The starting design was a nanobody set against a helix-turn-helix transcriptional regulator from Streptomyces.

Target sequence: MRTRPSPPPGLIYIGDTASGPGIASRLGITPGTVRKWRMKGRGPQTFKVGGRVVAREHAVAEYIAAQERA

Starting nanobody: QVQLVESGGGSVQAGGSLRLSCAASGSIDDILLMAWFRQAPGKGREGVAVILANGKEYDAVKGRFTISQDNAKNTLYLQMNSLKPEDTAMYYCAATKRPVSLERIFKAKYYKYWGQGTQVTVSS

Co-folded model of the target and the binder:
Amino acid sequence: MRTRPSPPPGLIYIGDTASGPGIASRLGITPGTVRKWRMKGRGPQTFKVGGRVVAREHAVAEYIAAQERA
Amino acid sequence: QVQLVESGGGSVQAGGSLRLSCAASGSIDDILLMAWFRQAPGKGREGVAVILANGKEYDAVKGRFTISQDNAKNTLYLQMNSLKPEDTAMYYCAATKRPVSLERIFKAKYYKYWGQGTQVTVSS
């Protein structure tokens, strides 16, 4: 098993890394579902850094908080 | 719409076991959390066990209750072992399509869909 490089500070990848859970794990879903949500415009804001999909940690937390209030 | 129907409740002596089932139907493909809650007379609903869409399981009655899921049958289970009289309660299956933070997954207010409940009675 090969670990992915750590993302830049304050950012997280779709999958888990040595620095912690990724977007999918924080949402309680799979990486495939994150990608499907991204294609449909659902989920936290994401963008690309170096060809990899990332989100800001706070954007994922804010998305979850907003869904809990809805 | 999501429909949840519990079964498997009953009376059992302390130390015994029961397995609860929850059949889910309707628009279930986008459910993110499923859970078992229980409510004793005069008390609020309390979370017992939760399973996430990625398969991770969390329990509040460690070592005695196990949540599991059969995706082929759209059925959620709660295996209850070493039952005690204080486990006597109405047990509810619940679900939500919204993400919930881990510190809140046992809170009833975050679950939109609920079954009718099944009674578990544990006698001394």

Residues are numbered sequentially along each chain, not by an antibody scheme. All structures here were modelled, so every effect on binding is a prediction rather than a measurement.

In CDR1, the binder's Leu32 rested against the target's Trp37. CDR2 met a target loop: Leu52 lay against Gly28, while Ala53 and Asn54 hydrogen-bonded to it backbone to backbone. CDR3 lay along the target's last helix, with Arg98 and Pro99 beside Gln67, and Ser101, Arg104 and Tyr110 around Glu68. Each mutant was built on, and compared with, the best design so far, called the incumbent.

## Mutant 1: E57T/S101F

As far as binding the target goes, E57T/S101F was predicted to be highly beneficial, and it became the incumbent. In CDR3, Ser101 had hydrogen-bonded to the target's Glu68. Phe101 instead spread over Ala61, Ile64, Ala65 and Glu68, and the binder's Pro99 also reached Ile64. Position 57, in CDR2, made no steady contact either way. Covering a largely nonpolar helix face plausibly explained the gain, although the substitutions were not tested separately.

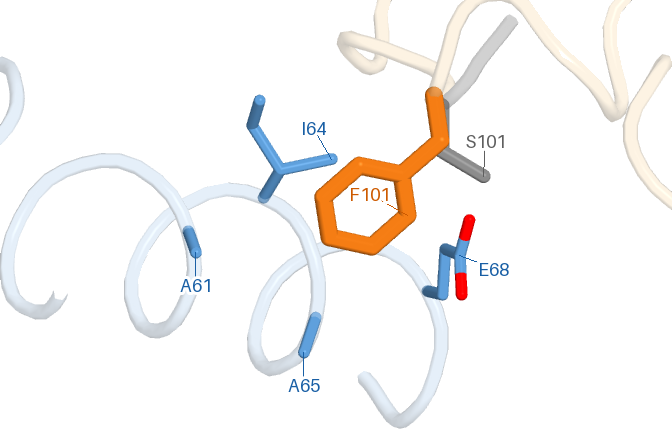
S101F is shown with target Ala61, Ile64, Ala65 and Glu68, with the old side chain gray, the new one orange and target residues blue. Only one of the repeated predictions is pictured each time, with dashes for its possible hydrogen bonds; the text goes by what most predictions agree on, which may be fewer bonds.

## Mutant 2: L52Y

The predicted effect of L52Y on binding was negative, so Leu52 stayed. Both side chains lay against the target's Gly28. Glycine exposes little but backbone, and the larger ring found no additional partner, though the contacts alone did not explain the loss.

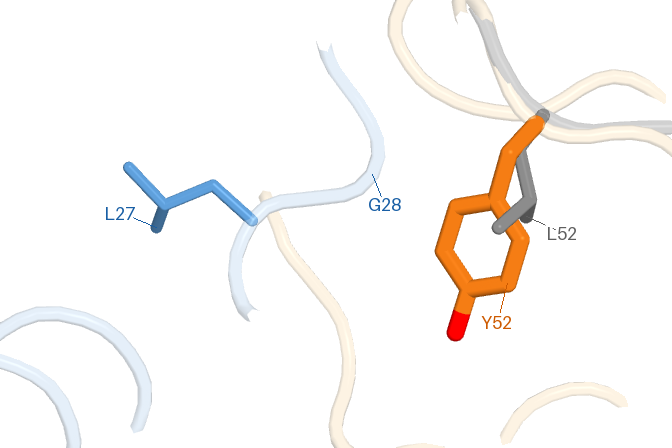
L52Y is shown with target Leu27 and Gly28.

## Mutant 3: P99A

The predicted effect of P99A was stronger binding, and it was carried forward. Pro99 had touched the target's Leu27, Tyr63, Ile64 and Gln67, whereas alanine kept only Ile64 and Gln67. A smaller footprint hardly explained an improvement. Removing proline's ring frees the backbone and restores its NH group, which may have let CDR3 settle better.

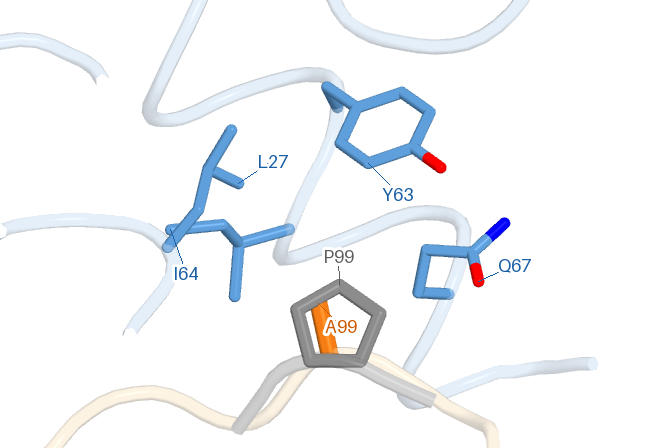
P99A is shown with target Leu27, Tyr63, Ile64 and Gln67.

## Mutant 4: T96R

T96R left the binder's predicted hold on the target tighter, making this the new incumbent. Thr96 had made no steady contact, but the longer arginine hydrogen-bonded to the backbone of the target's Gln67. The rest of CDR3 adjusted: Ala99 gained a backbone hydrogen bond to Gln67, and Val100 and Arg104 settled against Glu68, while Arg98 lost its bonds to the Glu68 and Ala70 backbone. Arginine probably suited this spot because a helix's C-terminal end exposes carbonyl oxygens and favors positive charge.

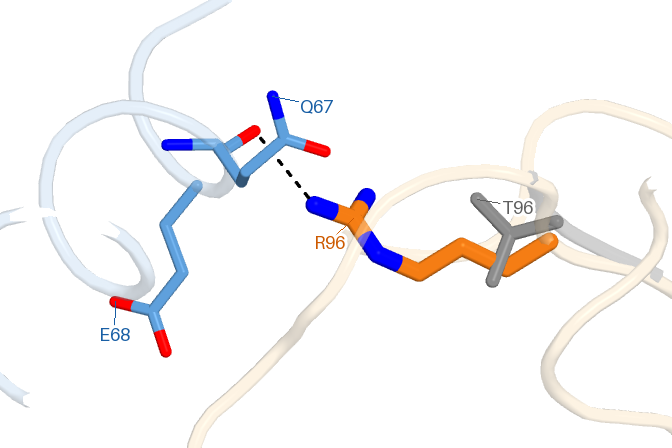
T96R is shown with target Gln67 and Glu68.

## Mutant 5: A53I

Against the target, the A53I mutant was predicted to perform worse than the incumbent and was dropped. Isoleucine kept alanine's backbone hydrogen bond to the target's Gly28 and added contact with Ile29. The contacts gave no clear reason for the decline, but a branched, nonpolar side chain may have fitted poorly beside the loop's polar groups.

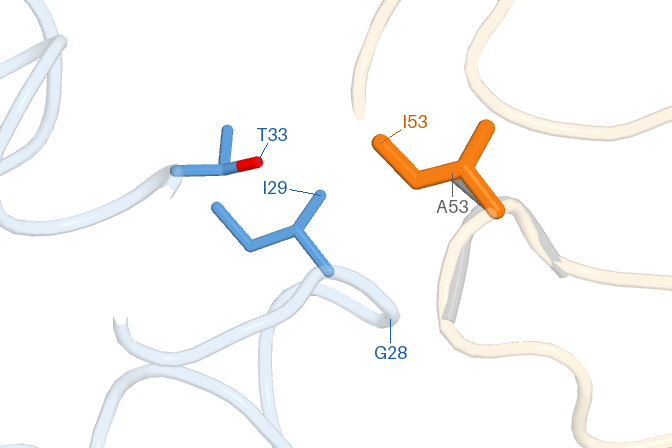
A53I is shown with target Gly28, Ile29 and Thr33.

## Mutant 6: L32W/R98K

Relative to the incumbent, L32W/R98K was predicted to weaken the association greatly. Leu32 had touched the target's Trp37, and Arg98 had lain along Gln67 and Ala70. The mutant could not be placed reliably, so there were no new contacts to read. Tryptophan's bulk or the loss of arginine's flat guanidinium group could have been responsible.

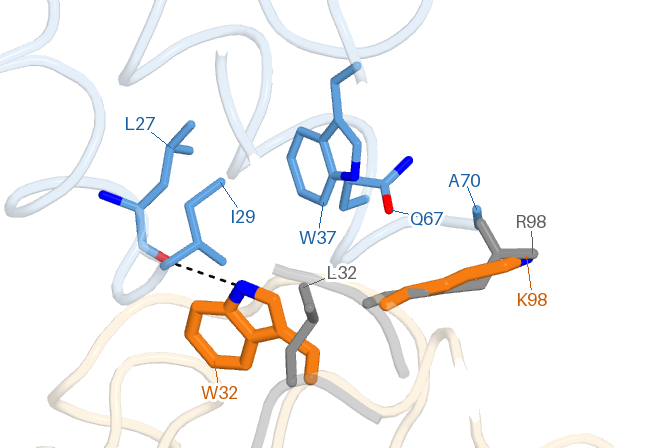
L32W/R98K is shown with target Leu27, Ile29, Trp37, Gln67 and Ala70.

## Mutant 7: R96Y

For binding, R96Y was predicted to be severely detrimental. Tyrosine still hydrogen-bonded to the backbone of the target's Gln67, but Ala99 lost its bond to that residue, and Arg104 no longer nestled against Glu68. A hydrogen bond from position 96 was apparently insufficient; arginine's charge and flexibility may also have helped seat the loop.

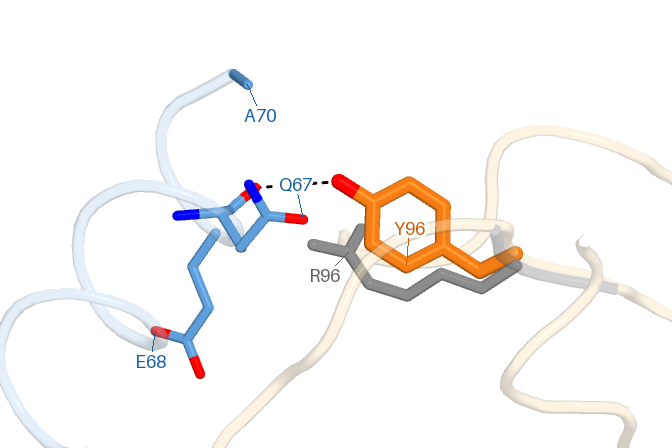
R96Y is shown with target Gln67, Glu68 and Ala70.

## Mutant 8: V100M/F101V

The computed effect of V100M/F101V on binding was strongly negative. Methionine touched the target's Glu68 as valine had. Val101 also stayed with Glu68 but lost the ring's coverage of Ala61, Ile64 and Ala65. The Ala99 bond to Gln67 and the Tyr110 contact with Glu68 disappeared too. Uncovering the nonpolar patch was a plausible cause, though Met100 may have contributed.

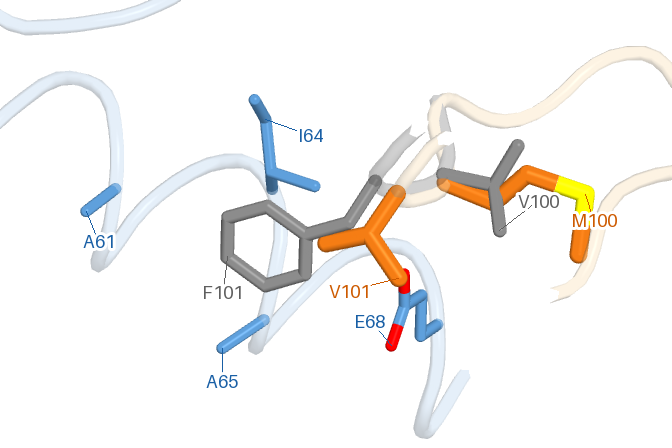
V100M/F101V is shown with target Ala61, Ile64, Ala65 and Glu68.

## Mutant 9: R98W/R104Y

The expected effect of R98W/R104Y was much weaker binding. Arg98 had rested against the target's Gln67 and Ala70, and Arg104 had formed a salt bridge with Glu68. With aromatic rings in their place, no trustworthy pose emerged. Removing positive charge beside an acidic helix end could account for this, but neither substitution was isolated.

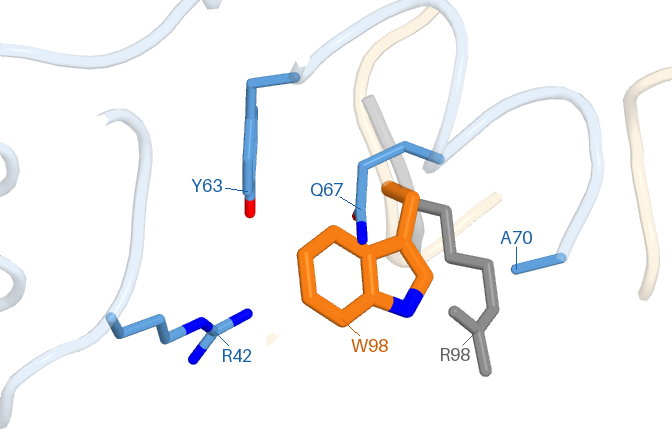
R98W is shown with target Arg42, Tyr63, Gln67 and Ala70, with the mutant laid onto the earlier design's pose.

## Mutant 10: L52G/R98T

L52G/R98T left the modelled hold far looser than the incumbent's. Without leucine's side chain, position 52 only grazed the target's Gly28. Thr98 touched Gln67 and hydrogen-bonded to its backbone, but no longer reached Ala70, and Ala99 lost its bond to Gln67. Both CDR2 and CDR3 gave up contact, so either could have driven the loss.

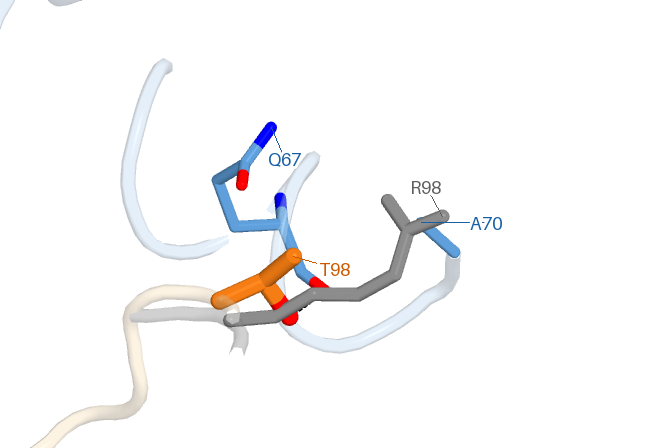
R98T is shown with target Gln67 and Ala70.

## Mutant 11: V100H

The V100H mutant was predicted to perform far worse against the target than the incumbent. Val100 had sat against the target's Glu68, whereas the histidine mutant had no dependable placement. A larger, polar ring may have disturbed the stretch between the binder's Ala99 and Phe101.

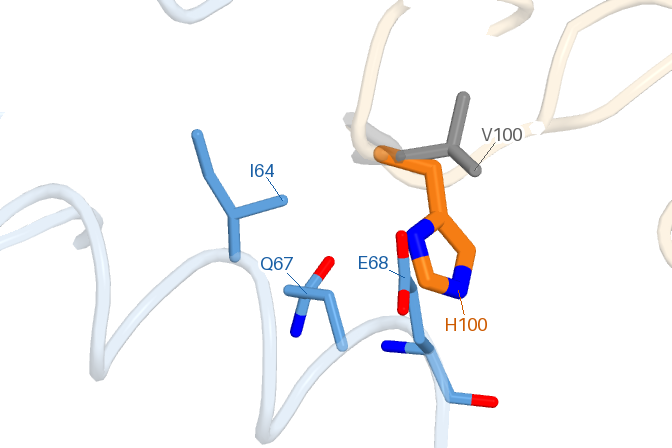
V100H is shown with target Ile64, Gln67 and Glu68, with the mutant laid onto the earlier design's pose.

## Mutant 12: R96E/F101H

Compared with the incumbent, R96E/F101H sharply weakened the predicted association. Glu96 lost the bond to the target's Gln67, and His101 kept only a backbone hydrogen bond to Glu68. Arg98 regained its bond to the Ala70 backbone, but Ala99 lost its own to Gln67. Both substitutions looked unfavorable, putting negative charge near an acidic helix end and a polar ring beside a nonpolar patch.

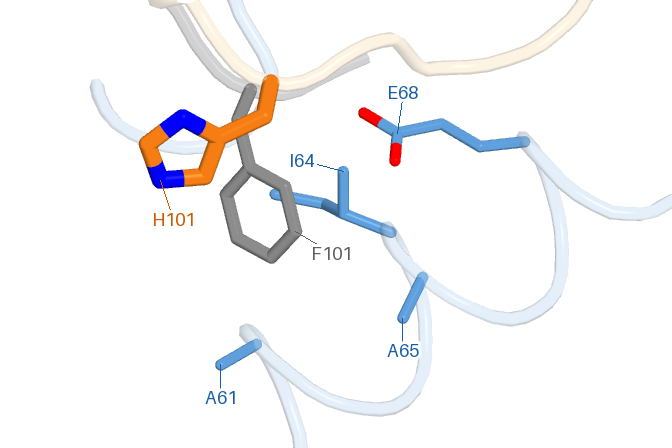
F101H is shown with target Ala61, Ile64, Ala65 and Glu68.

## Mutant 13: L32P/L52N

As far as binding goes, L32P/L52N was expected to be very detrimental. The leucines had met the target's Trp37 and Gly28, respectively, and without them the pose was too uncertain to interpret. Proline may have distorted CDR1, while asparagine removed nonpolar surface from CDR2.

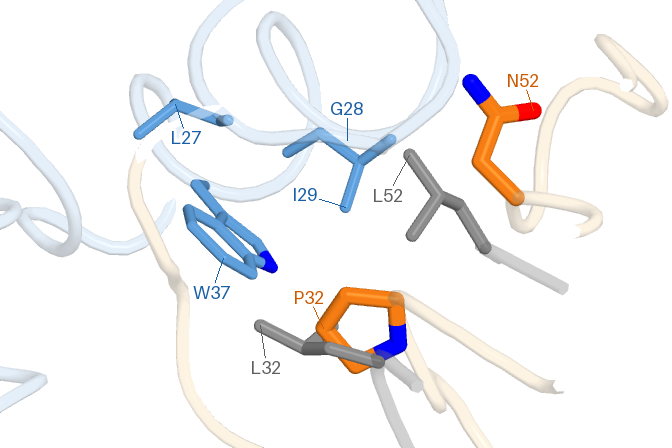
L32P/L52N is shown with target Leu27, Gly28, Ile29 and Trp37.

## Mutant 14: V100K

The predicted effect of V100K was strongly negative. Lysine might have seemed a natural partner for the target's Glu68, which valine had touched, yet no convincing complex formed in the model. Together with the histidine result, this suggested that position 100 needed something compact and nonpolar.

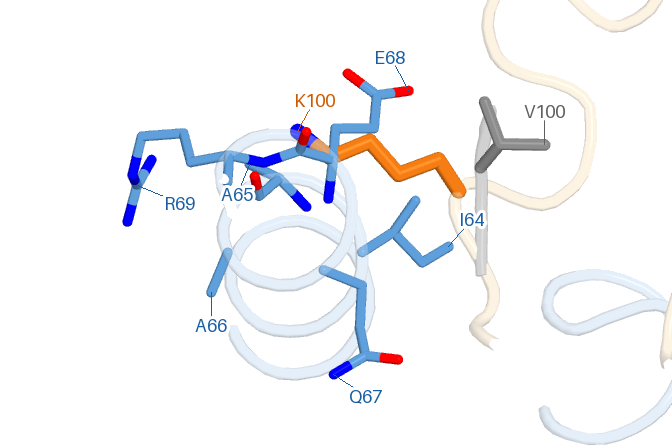
V100K is shown with target Ile64, Ala65, Ala66, Gln67, Glu68 and Arg69, with the mutant laid onto the earlier design's pose.

## Mutant 15: Y110L

With Y110L, binding was predicted to be neither stronger nor weaker, and the incumbent stayed. Tyr110, in CDR3, had leaned on the target's Glu68, which leucine scarcely reached. Arg104 also lay less closely against Glu68 but kept its salt bridge. The tyrosine contact therefore seemed peripheral.

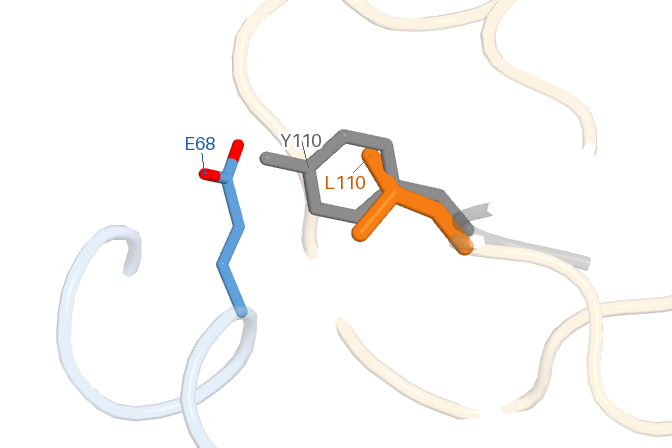
Y110L is shown with target Glu68.

## Mutant 16: R96Y/R104K

R96Y/R104K left the predicted grip much looser. Lys104 preserved the salt bridge to the target's Glu68 but not arginine's close fit against it. Tyr96 only brushed Gln67, Ala99 came away from Gln67, and Val100 left Glu68. Since R96Y alone had already produced a large predicted loss, this mutant said little about lysine at 104.

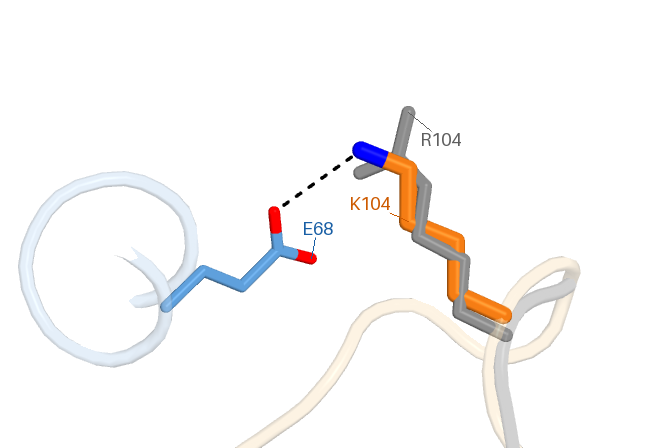
R104K is shown with target Glu68.

## Mutant 17: A53Q/F106L

Against the target, the A53Q/F106L mutant was predicted to outperform the incumbent, and it took its place. Gln53 kept the backbone bond to the target's Gly28, lay against Ile29 and Thr33, and hydrogen-bonded to Thr33 and the Thr30 backbone. Unlike isoleucine, glutamine had a polar tip to engage these groups, which plausibly explained the gain. Position 106, in CDR3, made no steady contact before or after, but an indirect contribution could not be excluded.

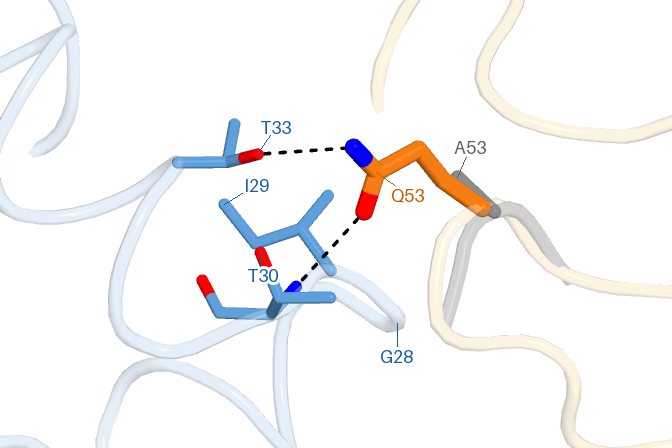
A53Q is shown with target Gly28, Ile29, Thr30 and Thr33.

## Mutant 18: L52N

Relative to the new incumbent, L52N greatly weakened the modelled association. Asparagine still touched the target's Gly28, but the binder's Asn54 no longer lay snugly against it. With tyrosine also disfavored, leucine's size and nonpolar character seemed to help hold CDR2 in position.

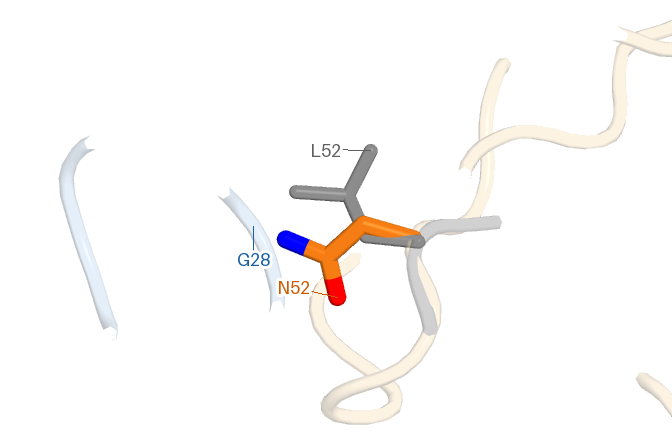
L52N is shown with target Gly28.

## Mutant 19: L32V

For binding the target, L32V was predicted to be detrimental and was not kept. Valine retained contact with the target's Trp37 and added Ile29. The target's Arg42 gained a salt bridge with the binder's Asp30 and a hydrogen bond with the Lys97 backbone, but Ala99 lost its bond to Gln67. The shorter side chain may have shifted the binder at CDR3's expense.

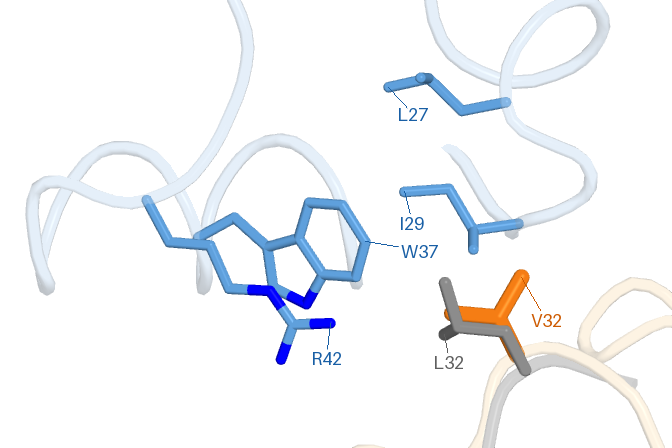
L32V is shown with target Leu27, Ile29, Trp37 and Arg42.

## The final design

The best design overall was mutant 17, carrying A53Q/E57T/T96R/P99A/S101F/F106L. It was predicted to bind far better than the start, with a confidently modelled interface.

Final sequence: QVQLVESGGGSVQAGGSLRLSCAASGSIDDILLMAWFRQAPGKGREGVAVILQNGKTYDAVKGRFTISQDNAKNTLYLQMNSLKPEDTAMYYCAARKRAVFLERILKAKYYKYWGQGTQVTVSS

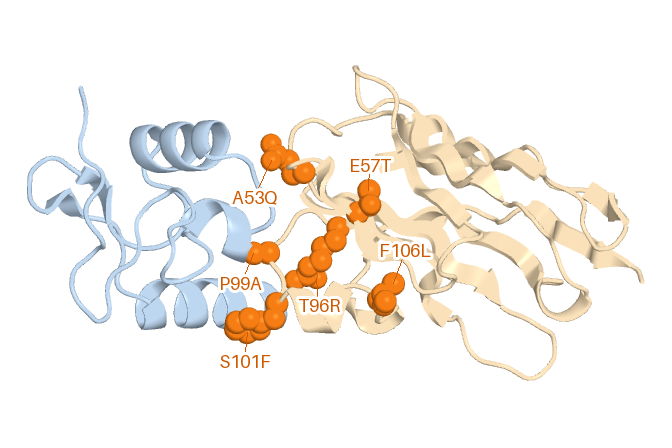
The whole final complex is shown with the target pale blue, the binder pale orange and side chains that differ from the start as orange spheres.

## What the target wanted

Along the target's last helix, the predictions favored a large hydrophobic ring at binder position 101, covering Ala61, Ile64 and Ala65. They favored arginine at 96 for the Gln67 backbone, alanine over proline at 99, and compact valine at 100. Ala99's backbone bond to Gln67 vanished in many poorer mutants, making it a useful sign of a well-seated loop. Arg98, beside Gln67 and Ala70, and Arg104, paired with Glu68, seemed worth keeping, though neither was changed alone.

Around the target's Gly28, the predictions favored leucine at 52, backbone hydrogen bonds from 53 and 54, and a polar side chain at 53 able to reach Thr30 and Thr33. Against Trp37, they favored leucine at 32, while position 110 tolerated leucine as well as tyrosine.

They argued against tyrosine at 96, histidine or lysine at 100, tyrosine or asparagine at 52, isoleucine at 53 and valine at 32. Less directly, they disfavored negative charge at 96 and small or polar residues at 101.